The target is a ParB/RepB/Spo0J family partition protein from Desulfobacula sp., possibly just one domain of it: MPITDHKNYPFSFYMIDIKKIDPSPYQHRKYFDENSLKELGASILLDGLIEPIVVRPQKKDRFQLIAGERRLRAIKDYTDMTIIQAKIAEVDDLQA

The starting design is an 85-residue helical minibinder: PPRASKENREIAKAALREVIEADVNKAEARVLFNTAANHLGAEDHKEELRALLKKYGDKLSLEEIKELARKMLEEVEEEDAEEAQ

Structure prediction before any mutation:
Amino acid sequence: MPITDHKNYPFSFYMIDIKKIDPSPYQHRKYFDENSLKELGASILLDGLIEPIVVRPQKKDRFQLIAGERRLRAIKDYTDMTIIQAKIAEVDDLQA
Amino acid sequence: PPRASKENREIAKAALREVIEADVNKAEARVLFNTAANHLGAEDHKEELRALLKKYGDKLSLEEIKELARKMLEEVEEEDAEEAQ
Repeated sequence: MPITDHKNYPFSFYMIDIKKIDPSPYQHRKYFDENSLKELGASILLDGLIEPIVVRPQKKDRFQLIAGERRLRAIKDYTDMTIIQAKIAEVDDLQA
Repeated sequence: PPRASKENREIAKAALREVIEADVNKAEARVLFNTAANHLGAEDHKEELRALLKKYGDKLSLEEIKELARKMLEEVEEEDAEEAQ
């Protein structure tokens, strides 16, 4: 399938089980102030997500986090959510 | 006033259907509903529904939140059907 046919914005929003999202491979968790994350979690519950997190597919229906570490952490640690809205990145979208 | 893009409206409808149909908890329902409203550009009746959830969300049951999502989805679908005529 030629990849040049994907000039349109891909519709790839998915609801993903938070437990199936692996952390970024750039290895260390960034320090996040707990009060800041708590406030972010409350804000997400009140206002929703403005930007989805970004993940890439991994083996066996798992995903690797690419962007949104603060949002994922706030949701995981300070809300009762078990799923999160995510945009799935393709290989071409991640070209450095 | 301009309506949200066709893509954003489809994203919003998908999120609202998830609230209504999926086995979600209350936090998930609130976030999905509000995320859908963000995509819709919250005007008219949709803004009223969003304001109700924001003001009373802690007091509403999951079933009541699903009913709000149902109402918003119906309005979006009616608007889309009218535009298609």

The site on the target includes a helical stretch from I44 to D47 and the loop after it, G48 to I50. It also takes in loop residues D80 to T82, strand residues M15, I83 and Q85, and the N-terminal loop residues M1, I3, Y9, F11 and F13. Much of this surface is hydrophobic, with a few polar and acidic side chains mixed in.

Every structure and binding outcome here is a prediction from a modeled interface, not a measurement. Each step edits the best design so far, the incumbent, and is compared with it. The first incumbent is the starting design, which the model cannot place on the target with confidence.

We begin with E28Y in the binder's second helix and K54E in its third. When these edits are introduced, predicted binding declines. One trades an acid for a large aromatic ring and the other reverses a positive charge. With no reliable pose before or after, contacts cannot tell us which matters.

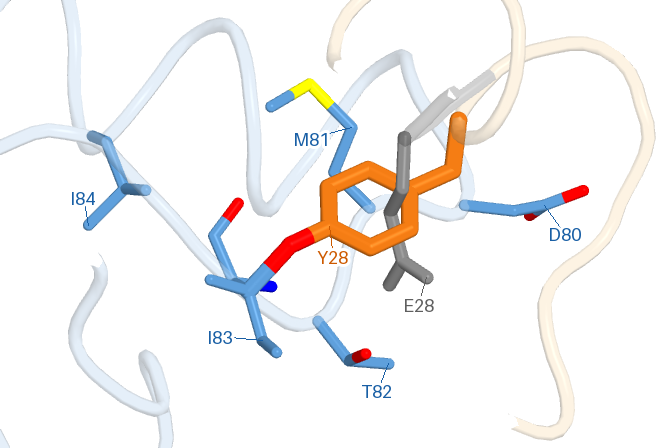
E28Y near target residues D80 to I84, with the old side chain in gray, the new one in orange and the target's residues in blue, as in all the close-ups. These views use one predicted model apiece and draw its polar contacts as dashes; the text follows the consensus of the predictions, so the two can differ.

The next step is R50M, in the binder's third helix. Its effect is to reduce predicted engagement with the target. Methionine keeps much of arginine's length but has no charge, so the charge may be useful here, though the pose is too uncertain to show a partner for it.

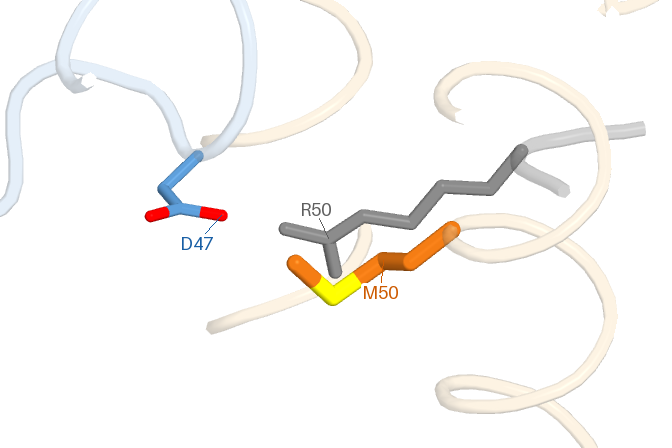
R50M, with target residue D47.

E10Q in the binder's first helix comes paired with N34Y in the second. In this variant, the modeled hold on the target is weaker. An acid becomes a neutral amide, and a small amide becomes a bulky ring. The binder still has no dependable placement, and the two effects cannot be separated.

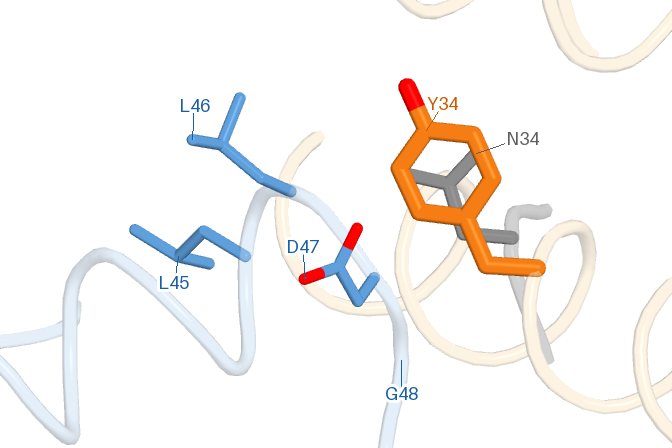
N34Y, with target residues L45 to G48.

Next the binder takes E28K and R50Q. Together they destabilize the predicted complex. Position 28 flips from negative to positive, while position 50 again loses its charge. That echoes R50M, but there are no trustworthy contacts to explain the result.

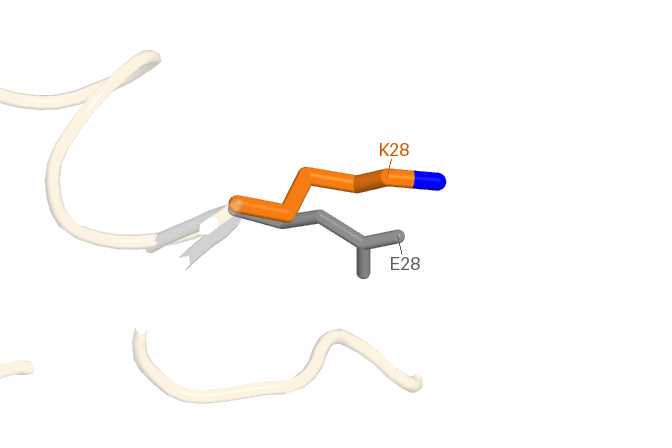
E28K, with the old binder laid onto the new pose and no target residue close enough to draw.

A27G and V31A trim two side chains a turn apart on the binder's second helix. The predicted affinity of this pair trails that of the incumbent. Both remove nonpolar surface, and glycine tends to loosen a helix. Either could be costly, although the pose remains unresolved.

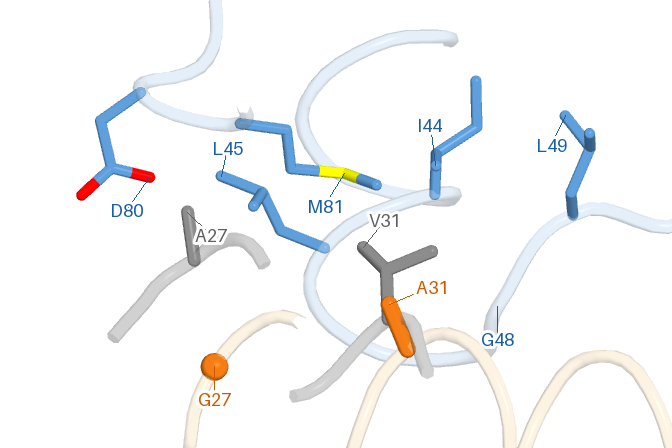
V31A and A27G, with target residues including I44, L45, D80 and M81.

V31I instead adds a carbon at binder position 31. For this variant, predicted affinity declines. Isoleucine keeps valine's branched, hydrophobic character, so the position may be sensitive to size, but no confident pose emerges to confirm that.

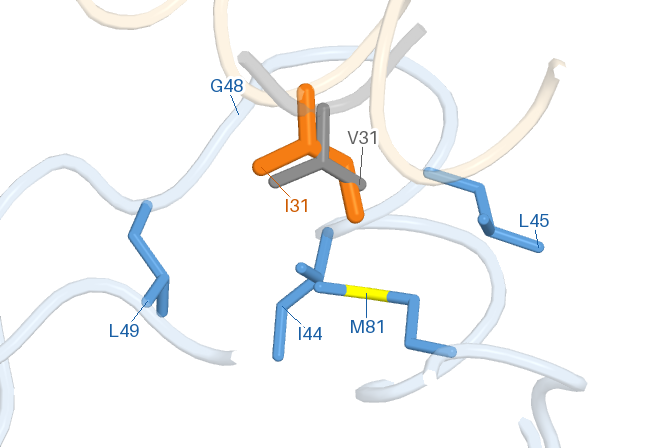
V31I, with target residues including I44, L45 and M81.

Further along the same helix is H39M. When it enters the incumbent, predicted binding holds steady. The histidine had no contacts we could rely on, and the flexible methionine only grazes the target's Q85. So light a touch would be expected to add little, and the edit is not kept.

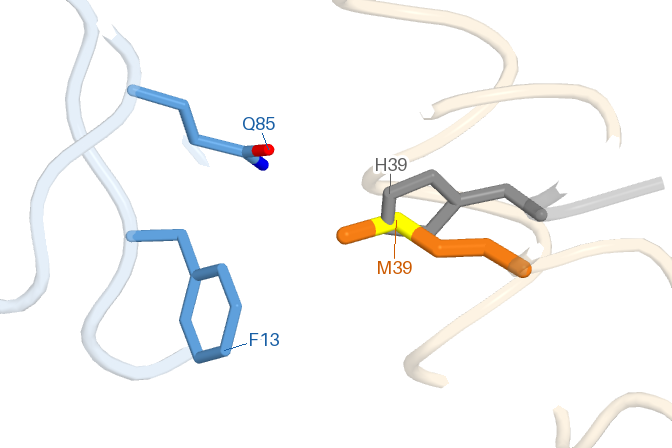
H39M, with target residues F13 and Q85.

N34L replaces a polar side chain on the binder's second helix with a hydrophobic one of similar size. Predicted engagement is comparable to the incumbent's. Neither version docks convincingly, so this says little about what the position needs, and asparagine stays.

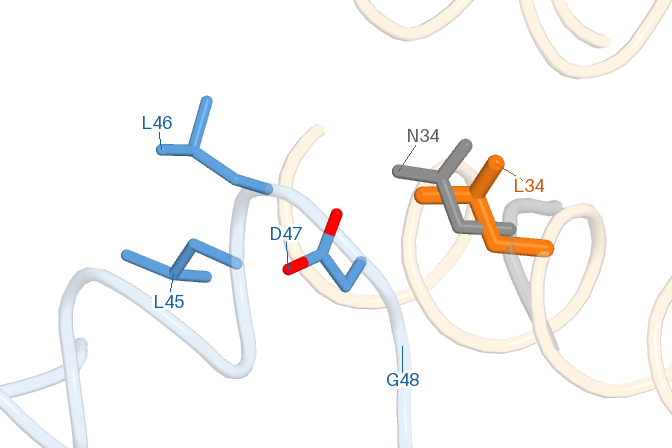
N34L, with target residues L45 to G48.

The following step combines I11T in the binder's first helix with E28H in the second. In this variant, the computed hold on the target is weaker. Threonine offers less hydrophobic surface than isoleucine, and histidine puts a ring where an acid was. The placement is still uncertain, leaving the cause open.

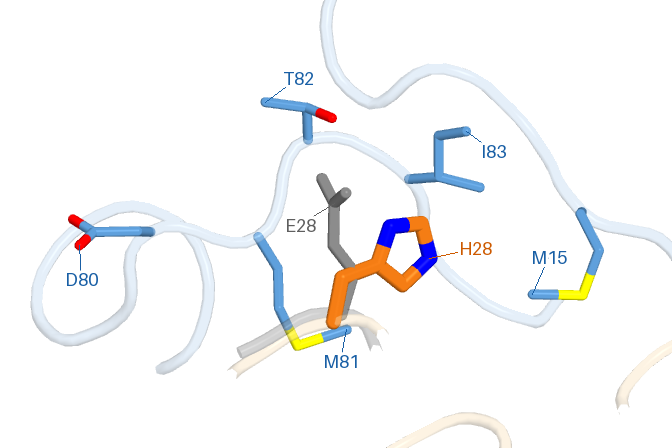
E28H, with target residues M15 and D80 to I83.

R30H and T35E both fall on the binder's second helix. The outcome is a less stable predicted complex. Between them they remove a positive charge and add a negative one, but without a settled pose we cannot tie that to any contact. The starting design remains the incumbent.

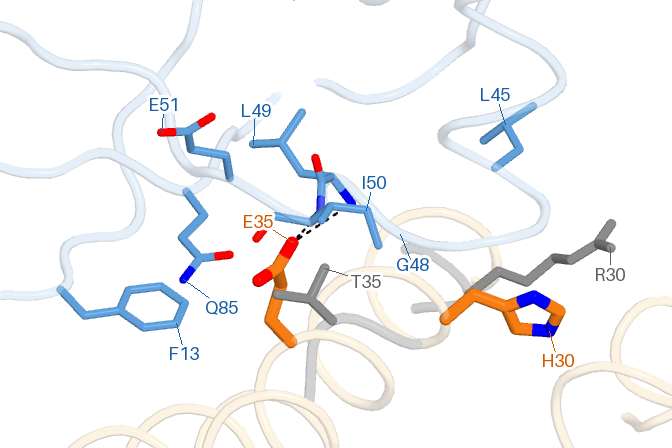
T35E and R30H, with target residues including L45 and G48 to E51.

E28D shortens the acid at binder position 28 by one carbon. The predicted affinity it confers exceeds that of the incumbent, and the binder now has a confident pose. D28 rests against the target's M81, T82 and I83. It hydrogen bonds to the backbone of T82 and I83, and also to the T82 side chain.

This stretch, where a target loop runs into a strand, offers backbone groups that a carboxylate can pair with. Aspartate has the same charge as glutamate but less reach and less flexibility, so the likely advantage is geometric: it can make these bonds while the helix sits close. E28D is carried forward.

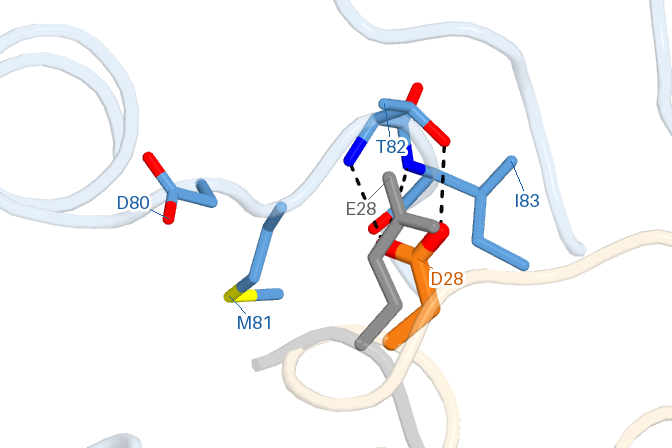
E28D, with target residues D80 to I83.

K6I and E7Y lie near the start of the binder's first helix. For this variant, predicted affinity holds steady. Position 6 has no lasting contact with the target as either residue. E7 lay against the target's F11, whereas Y7 packs against Y9 and F13 and hydrogen bonds to the F11 backbone. Meanwhile the binder's A14 loses its contact with target Y9. The gains and losses may simply cancel, and neither edit is kept.

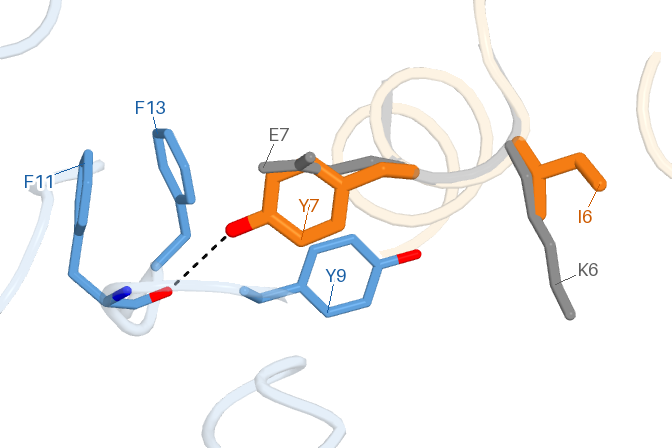
E7Y and K6I, with target residues Y9, F11 and F13 and the old binder laid onto the new pose.

A15L and E18I sit further along that helix. When they are introduced, predicted binding improves. The binder's A15 only brushed the target's Y9, while L15 packs against F13. At binder position 18, glutamate touched the target's I3, and isoleucine touches both I3 and Y9.

Branched hydrophobic side chains suit these aromatic and aliphatic neighbors, and the pair probably buries more nonpolar surface while taking a charge out of it. Neither edit is tested alone, so they share the credit, and both join the incumbent.

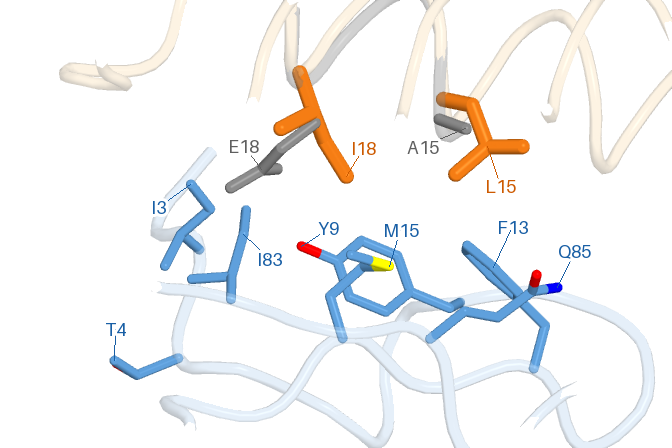
E18I and A15L, with target residues including I3, Y9, F13 and M15.

Next come E21H in the binder's first helix and D28H in the second. Predicted engagement is sharply reduced, and the confident pose disappears. E21 made only glancing contact with the target's M1, whereas D28 held the hydrogen bonds to T82 and I83. A histidine ring is unlikely to reproduce the bonding of a compact carboxylate, which makes D28H the stronger suspect, though this step does not isolate it.

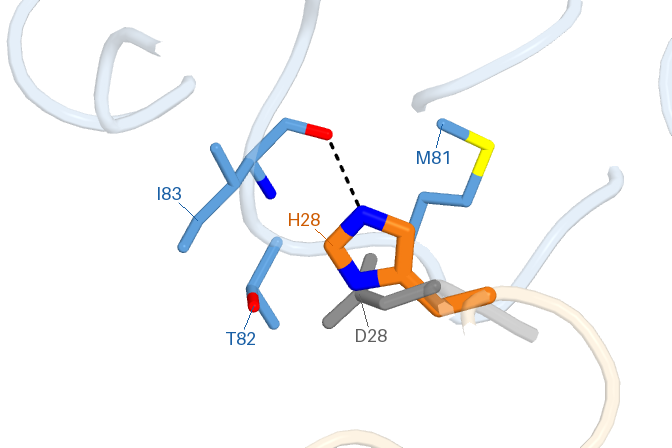
D28H, with target residues M81, T82 and I83.

V31Y puts a large ring on the binder's second helix. In this variant, the modeled hold on the target is weaker. V31 nestled against the target's I44, L45 and M81. Y31 keeps I44 and M81, loses L45, reaches M15, G48 and I84, and hydrogen bonds to the Q85 backbone. The binder's L15 also picks up target M15.

These added contacts do not explain the decline. One reading, which also fits V31I, is that anything larger than valine disturbs how the helix seats. Valine stays.

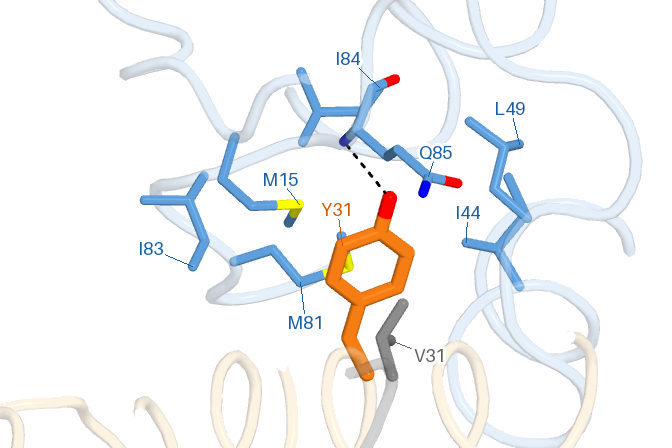
V31Y, with target residues including M15, I44, M81, I84 and Q85.

The binder then takes V31L together with R50M. The pair strongly destabilizes the predicted complex, leaving no reliable pose. V31's packing against the target's I44, L45 and M81 can no longer be seen, nor can R50's faint contact with target D47. Leucine may fit poorly where valine sat, but R50M was unfavorable by itself earlier, so either or both could be responsible.

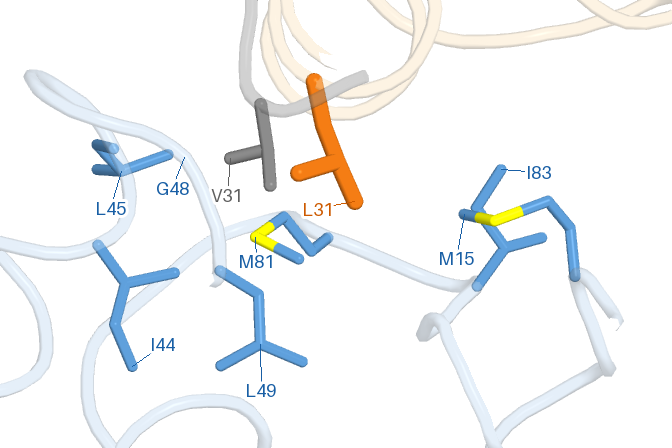
V31L, with target residues including I44, L45 and M81.

K54E returns, this time alone. Its predicted affinity trails that of the incumbent. From the binder's third helix, K54 formed a salt bridge with the target's D47, while E54 merely skims target L46. The reversal removes an attraction and puts a negative charge near an acid, a plausible reason for the loss. Lysine stays.

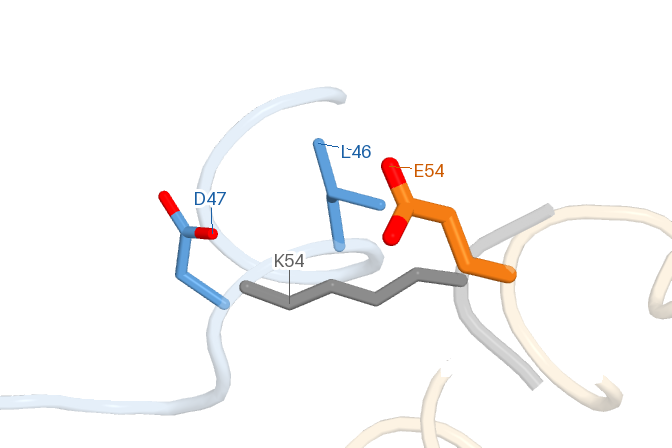
K54E, with target residues L46 and D47.

R30Q in the binder's second helix is paired with S61P in a binder loop. For this variant, predicted affinity improves. R30 hardly touched the target's L45 and L46, but Q30 packs against L45 and hydrogen bonds to its backbone. A neutral amide suits the backbone groups exposed toward the end of a helix. Position 61 makes no consistent target contact before or after, though proline could stiffen the loop, so the credit cannot be assigned to one edit.

The binder's contacts around target D47 also rearrange. K54 gives up its salt bridge and R50 forms one, while K46 packs against D47 and hydrogen bonds to its backbone. Both edits are kept.

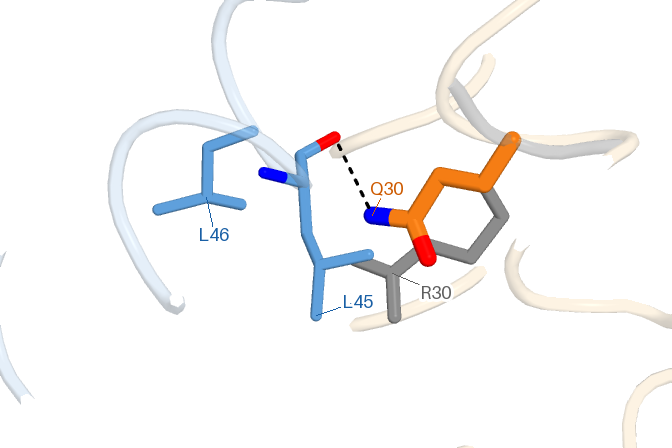
R30Q, with target residues L45 and L46.

That leaves the best design overall, carrying A15L, E18I, E28D, R30Q and S61P. It has a confident modeled interface and is predicted to bind far better than the start: PPRASKENREIAKALLRIVIEADVNKADAQVLFNTAANHLGAEDHKEELRALLKKYGDKLPLEEIKELARKMLEEVEEEDAEEAQ

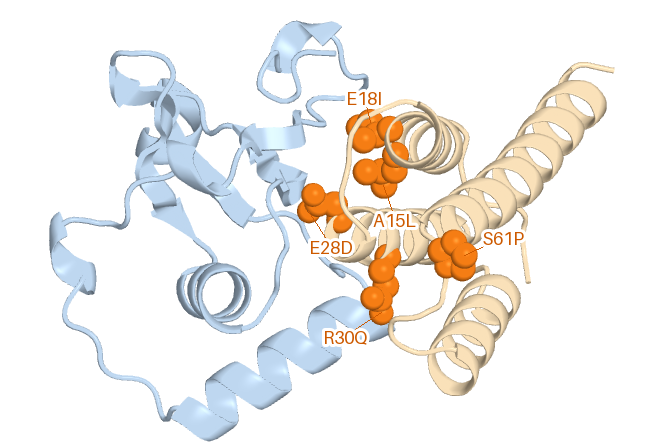
The whole final complex, with the target in pale blue, the binder in pale orange and the side chains that differ from the start as orange spheres.

So what does this target want? The predictions favor a short acid at binder position 28, bonded to the target's T82 and I83. Beside it they favor compact hydrophobic residues, with the binder's A27 against target D80 and M81 and its V31 against I44, L45 and M81. Further polar side chains meet the target's backbone: the binder's N25 bonds to D80, Q30 to L45, N34 to L45 and L46, T35 to L49, and N38 to D47 and L49. Most of these are seen in the final model without having been tested singly.

On the first helix, the predictions favor hydrophobic cover for the target's N-terminal region. In the final model, the binder's I11, A14 and L15 gather around target F13, with E7, E10 and I11 against F11. The binder's I18 now rests on target M15, as does L32 from the second helix. On the third helix, positive charge near target D47 is favored, through the binder's K46, R50 and K54.

The changes to avoid, by these predictions, are larger side chains at binder position 28, departures from valine at 31, loss of the positive charge at 50 and an acid at 54. Added contacts alone are a poor guide here, where the favored residues at the center of the interface are small ones that appear to fit closely.